The starting design is a nanobody directed at the cell division protein SepF from an unclassified Candidatus Margulisiibacteriota bacterium.

Target sequence: MMENAKAFFGLDLDITGSKQTTRPVAQISIIEPRSFLEAESIASLLLDRTPVLINLAHIDDHEGNRLLEFLAGSLFAIDGEMVRVSKLIYLTSPSSTAINYVEKSQ

Starting nanobody: QVQLVESGGGLVQAGGSLRLSCVVSGSNAIVFFTGWYRQAPGKQRELVAAINGEDSTYYVDSVKGRFTISKDNAKKTVYLQMNSLKPEDTADYFCNLRILDTRLRQVWGQGTQVTVSS

Residues are numbered sequentially along each chain, not by an antibody scheme. All structures and outcomes here are computed, and none has been confirmed by experiment.

The nanobody straddles a helix and a neighbouring strand of SepF. On the helix, binder Phe32 in CDR1 covers target Leu68, Glu69 and Ala72, while Asn52 and Gly53 in CDR2 meet that same glutamate. CDR3 follows the strand, where its Thr102 and Leu104 form backbone hydrogen bonds with target Arg84 and Met82, and its Arg103 makes a salt bridge with target Glu81. Binder Arg98, Leu104 and Gln106 gather around target Phe76. Each trial mutates the parent sequence, meaning the best design so far.

What happens when the nanobody takes Phe32Tyr, Thr102Lys and Arg103Thr together?

It is predicted to bind far worse, so the starting design remains the parent sequence. The variant cannot be placed reliably, leaving its contacts unknown. Threonine cannot reproduce the salt bridge to target Glu81, and tyrosine adds a hydroxyl to a ring that lay against target Leu68 and Ala72. Either could hurt, but no single mutation can be blamed.

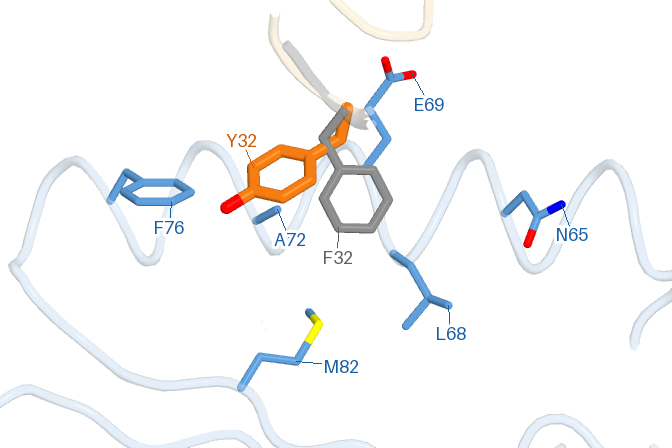
Phe32Tyr laid onto the earlier pose near target Leu68, Glu69 and Ala72, with the old side chain gray, the new one orange and target residues blue. Here and below, any dashes link polar atoms that lie close in one sampled model; only those that persist from model to model count as bonds in the text.

How does the combination Gly53Ser, Arg98Lys and Thr102Gly fare?

This variant is predicted to bind far better, and all three mutations enter the parent sequence. Ser53 offers target Glu69 a side-chain hydrogen bond where glycine used its backbone. Lys98 still rests on target Phe76, and Gly102 keeps the backbone bond with target Arg84 while giving up contact with target Tyr101. The nanobody also shifts, bringing its Phe33 against target Phe8, Glu69 and Gly73. That aromatic packing may help, though the credit cannot be divided among the mutations.

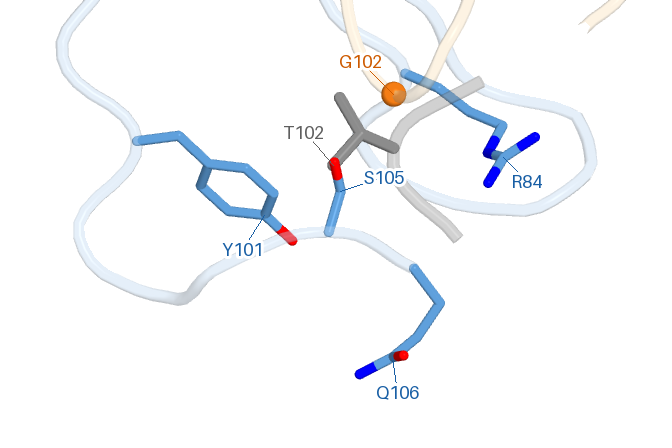
Thr102Gly with target Arg84, Tyr101, Ser105 and Gln106.

What do Lys98Tyr, Arg105Glu and Gln106Asn do in CDR3?

Predicted binding is far worse, and they are dropped. Tyr98 adds hydrogen bonds to the backbone of target Ala72 and Phe76, but the shorter Asn106 hardly reaches Phe76, and Glu105 has no lasting contact. Binder Leu104 also leaves target Phe76, and binder Phe33 leaves target Glu69 and Gly73. The new bonds apparently do not repay the lost packing.

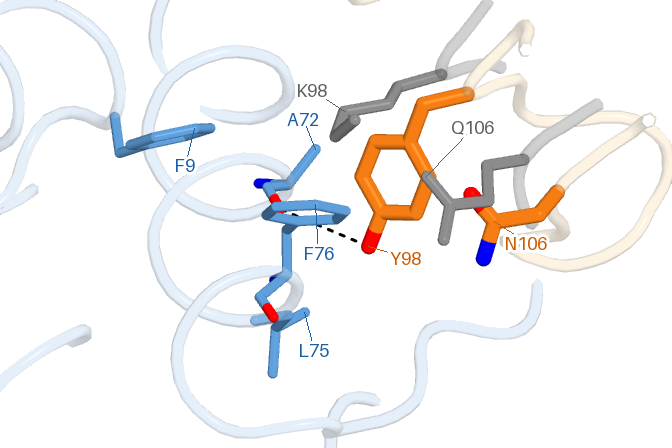
Lys98Tyr and Gln106Asn near target Phe9, Ala72, Leu75 and Phe76.

What about Arg105Ala alone?

It is predicted to bind much worse and is not kept. Arginine and alanine both only graze target Phe76, so the local contacts do not explain the drop. The effect may be indirect, since binder Phe33 loses target Glu69 and Gly73, and binder Leu47 loses target Phe9.

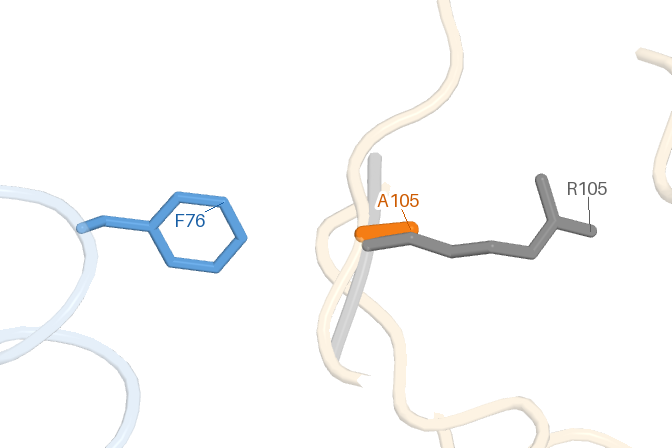
Arg105Ala beside target Phe76.

How does the design respond to Ile30Met in CDR1?

It is predicted to bind about equally well, and the parent sequence keeps Ile30. Isoleucine has no consistent partner, whereas the longer methionine reaches target Asn65. Laying a greasy side chain against this polar residue seems to add little.

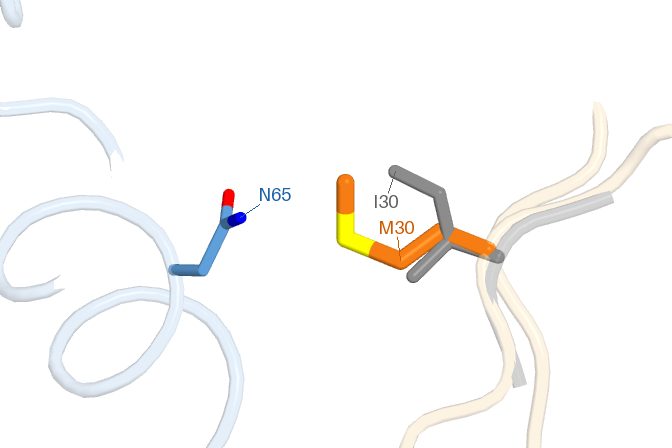
Ile30Met beside target Asn65.

What follows from Leu100Arg?

The mutant is predicted to bind far worse, so leucine stays. Leu100 nestles against target Met82 and Tyr90, whose sulfur-containing and aromatic side chains suit a hydrophobic partner. Burying a charge there is plausibly costly, although no dependable arrangement emerges for the mutant to show what arginine does.

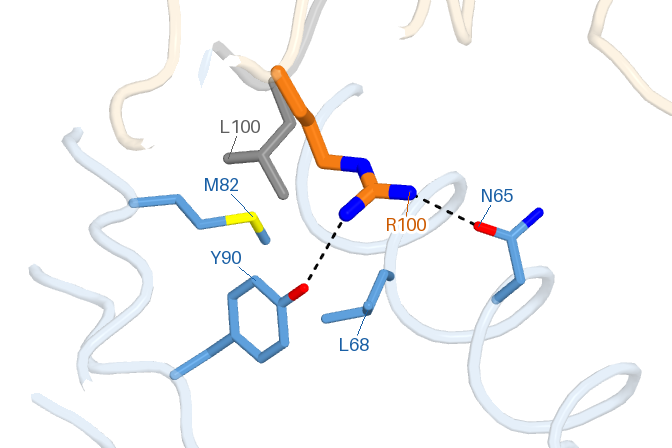
Leu100Arg among target Asn65, Leu68, Met82 and Tyr90.

What is the effect of Gly102Gln?

Predicted binding is essentially unchanged, and glycine is retained. Gln102 preserves the backbone pairing with target Arg84, adds another hydrogen bond to that residue's backbone and leans on target Tyr101. There appears to be room for a long polar side chain, but the extra contacts bring no clear benefit.

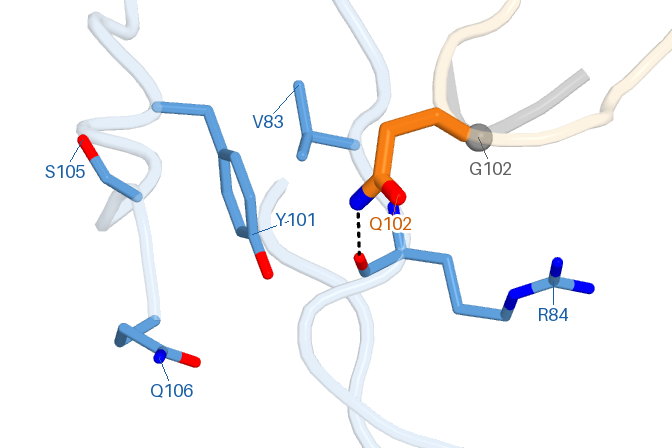
Gly102Gln with target Val83, Arg84 and Tyr101.

And Gly102Ala, at the same position?

Here the nanobody is predicted to bind far worse, and glycine again stays. The backbone bond with target Arg84 survives, while binder Phe33 comes away from target Phe8, Glu69 and Gly73. Simple crowding is an unconvincing reason, because the larger glutamine is tolerated. The contacts at position 102 leave this result unexplained.

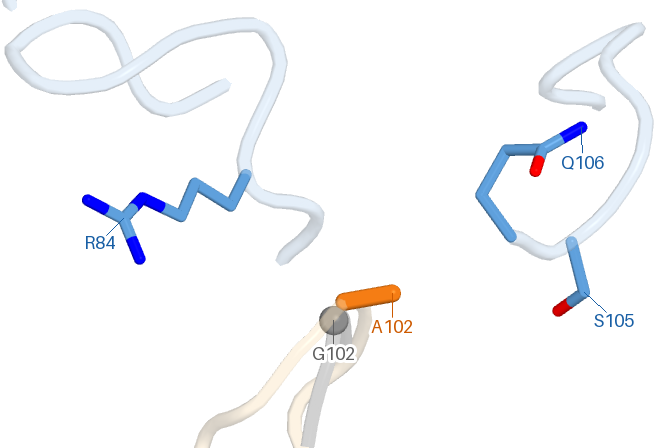
Gly102Ala with target Arg84, Ser105 and Gln106.

What comes of combining Phe33Ser, Ala50Val and Ser53Ile?

The combination is predicted to bind worse and is set aside. Ser33 holds none of the ring's contacts with target Phe8, Phe9, Glu69 and Gly73, and Val50 loses alanine's contact with Phe8. Ile53 touches target Asn65 instead of hydrogen bonding to Glu69. Binder Phe32 gains target Met82, but binder Leu47, Asn52 and Tyr58 lose contacts near the target's N-terminus. The missing ring and Ser53 hydroxyl are both plausible causes.

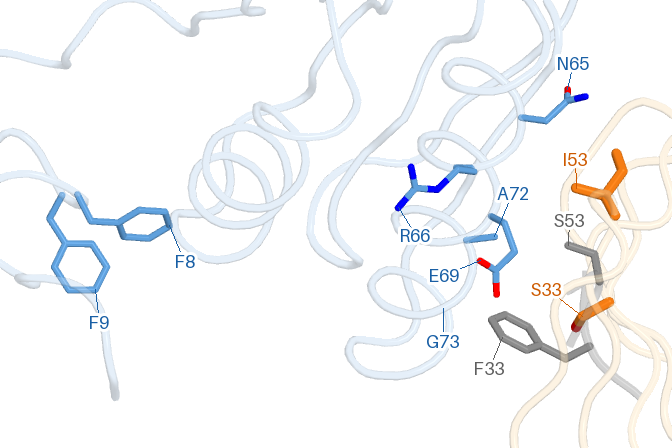
Phe33Ser and Ser53Ile near target Phe8, Phe9, Asn65, Glu69 and Gly73.

How does Ser56Asp in CDR2 turn out?

It is predicted to bind about the same, leaving the parent sequence as it is. Serine only brushes target Phe8, while aspartate lies against target Met2. It forms no salt bridge, and this exchange of N-terminal contacts seems to matter little.

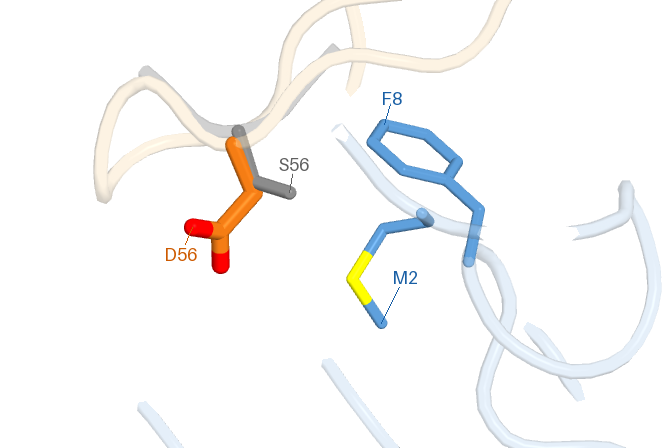
Ser56Asp with target Met2 and Phe8.

What does the trial of Ser53Tyr show?

Tyrosine makes predicted binding far worse, so serine remains. The ring lies against target Glu69 and Phe70 without serine's hydrogen bond to the glutamate. The nanobody moves: its Ile30 meets target Leu68 and Glu69, its Phe32 trades target Leu68 for Gly73, and its Phe33 loses Glu69 and Gly73. A small hydrogen-bond donor probably fits this spot better than a bulky ring.

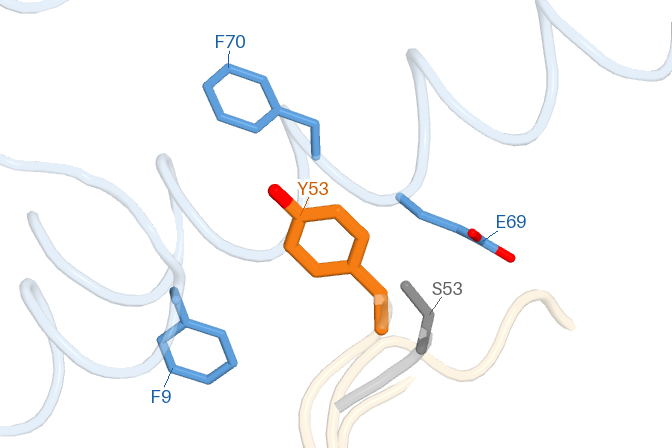
Ser53Tyr near target Phe9, Glu69 and Phe70, with the old binder laid onto the new pose.

Where do Ile51Thr, Leu100Tyr and Gly102Asp lead?

They give a design predicted to bind worse, and none is carried forward. Position 51 skims target Phe8 either way. Tyr100 keeps target Met82 but exchanges Tyr90 for Val83 and Arg84, hydrogen bonding to the latter's backbone, while Asp102 loses the pairing with Arg84. Binder Lys98 gains target Phe9, but binder Arg103 loses its salt bridge and binder Leu104 its backbone bond with Met82. This suggests that CDR3 has loosened from the target strand.

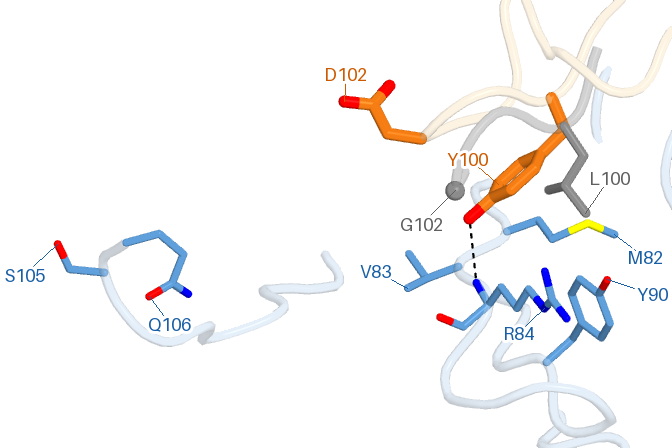
Leu100Tyr and Gly102Asp with target Met82, Val83, Arg84 and Tyr90.

What does Ala50Ile change?

The mutant is predicted to bind better and becomes the parent sequence. Alanine touches target Phe8, yet isoleucine has no persistent target contact, so the benefit is probably indirect. Binder Phe33 leaves target Phe8 and Phe9 and adds Ala72 to its helix contacts, and binder Leu47 also leaves Phe9. The larger side chain may help seat Phe33 on the helix. Valine was tried here only with that ring removed, so it does not test the idea.

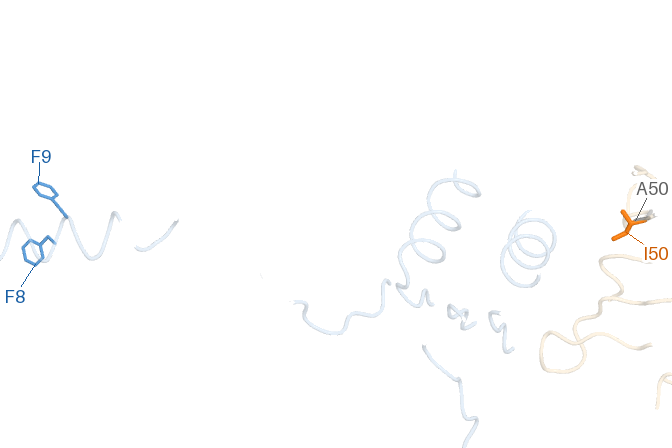
Ala50Ile with target Phe8 and Phe9.

How do Phe32Ile, Glu54Thr and Arg105Phe affect this parent sequence?

Together they worsen predicted binding and are discarded. In a shifted pose, Ile32 keeps target Glu69 and Ala72 but swaps Leu68 for Phe76. Thr54 loses glutamate's faint contact with target His62 and Arg66, and Phe105 stays as marginal to Phe76 as arginine was. Binder Phe33 also loses Glu69 and Ala72, and binder Asn52 loses the hydrogen bond it makes to Glu69 in the parent sequence, which points to a poorer fit on the helix.

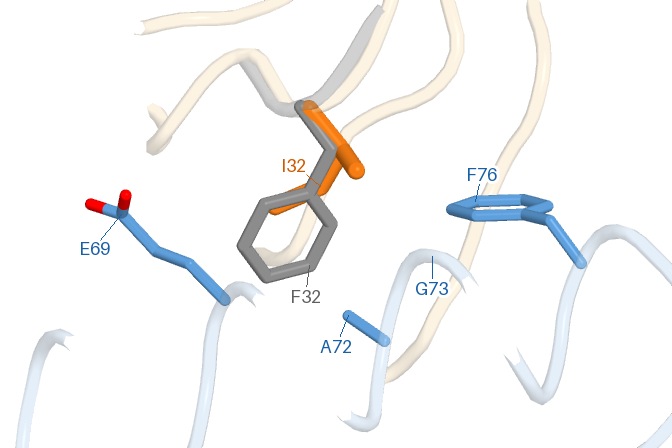
Phe32Ile near target Glu69, Ala72, Gly73 and Phe76, with the old binder laid onto the new pose.

What results from Phe33Met, Leu104Thr and Gln106Ile?

This design is predicted to bind much worse, and the parent sequence stands. Leu104 fills a hydrophobic patch formed by target Ala72, Leu75, Phe76 and Met82. The smaller, more polar threonine retains only Met82, albeit with an extra hydrogen bond. As the nanobody repositions, Met33 meets target Phe76 instead of Glu69, Ala72 and Gly73, Ile106 scarcely reaches Phe76, and binder Asn52 parts from Glu69. Lost hydrophobic packing is a likely contributor, though the mutations are not separated.

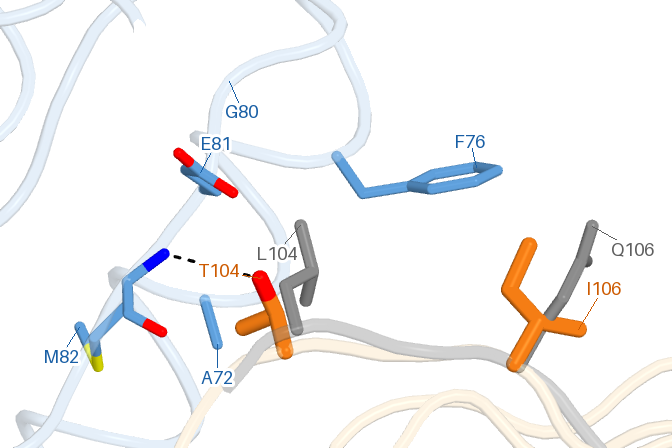
Leu104Thr and Gln106Ile near target Ala72, Phe76, Glu81 and Met82, with the old binder laid onto the new pose.

What happens with Asn52Ser alone?

It is predicted to bind worse, so asparagine is kept. Asn52 both presses against target Glu69 and hydrogen bonds to it, whereas serine makes only glancing contact. Binder Glu54 gains contact with target Arg66 without making up the difference. The amide's longer reach appears to matter for engaging the glutamate.

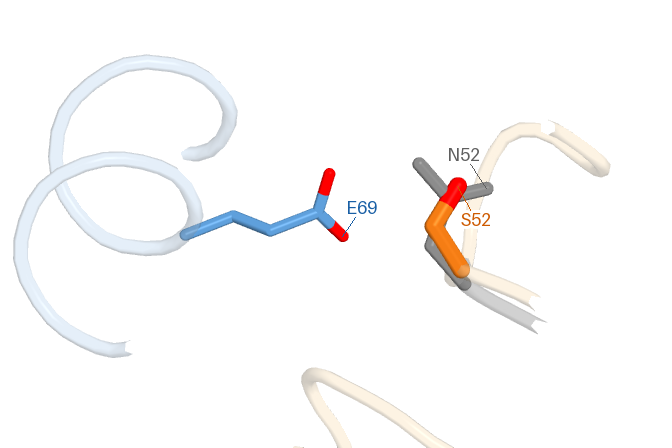
Asn52Ser beside target Glu69.

How do Asn52Gly, Gly102Leu and Gln106Pro play out?

The variant is predicted to bind far worse and is not adopted. Gly52 has no side chain to bond with target Glu69, and Pro106 retains little of glutamine's contact with target Phe76. Leu102 keeps the backbone bond with target Arg84 and adds contact with target Tyr101. The loss at position 52 echoes Asn52Ser, but the other mutations may contribute too.

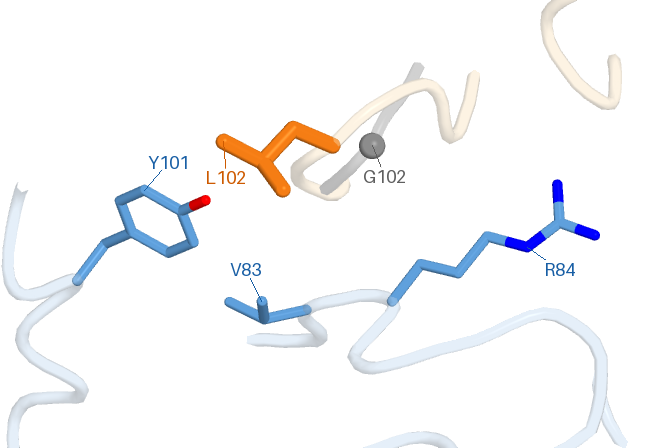
Gly102Leu with target Val83, Arg84 and Tyr101.

Which design comes out best overall?

It carries Ala50Ile, Gly53Ser, Arg98Lys and Thr102Gly. It is predicted to bind far better than the starting nanobody, with moderate confidence in the modelled interface.

Final sequence: QVQLVESGGGLVQAGGSLRLSCVVSGSNAIVFFTGWYRQAPGKQRELVAIINSEDSTYYVDSVKGRFTISKDNAKKTVYLQMNSLKPEDTADYFCNLKILDGRLRQVWGQGTQVTVSS

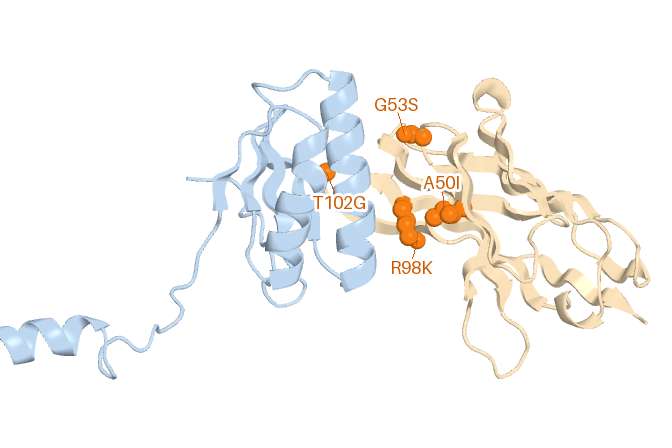
The whole final complex, with the target pale blue, the binder pale orange and the side chains that differ from the start as orange spheres.

What does this target want from a binder?

On the target helix, the predictions favor aromatic rings at binder positions 32 and 33, covering target Leu68, Glu69, Ala72 and Gly73. Many poorer variants lose Phe33's helix contacts, even through distant mutations, whereas isoleucine at binder position 50 may support them. Contacts with target Phe8 and Phe9 appear dispensable. Target Glu69 is best served by compact hydrogen-bond donors, binder Asn52 and Ser53.

Along the strand, the favored design places hydrophobic Leu100 and Leu104 around target Met82, pairs positive Arg103 with target Glu81, and keeps backbone bonds from positions 102 and 104 to target Arg84 and Met82. Glycine or glutamine serves at 102, and binder Lys98, Leu104 and Gln106 enclose target Phe76. Support for binder positions 32, 33, 98, 103, 104 and 106 rests on contacts and combined mutations, so it is less direct.

In the binder, the predictions argue against arginine at 100, a bulky residue at 53, a shorter one at 52, and alanine at 102 or 105. They favor holding the helix and the strand together over adding new contacts at the expense of either.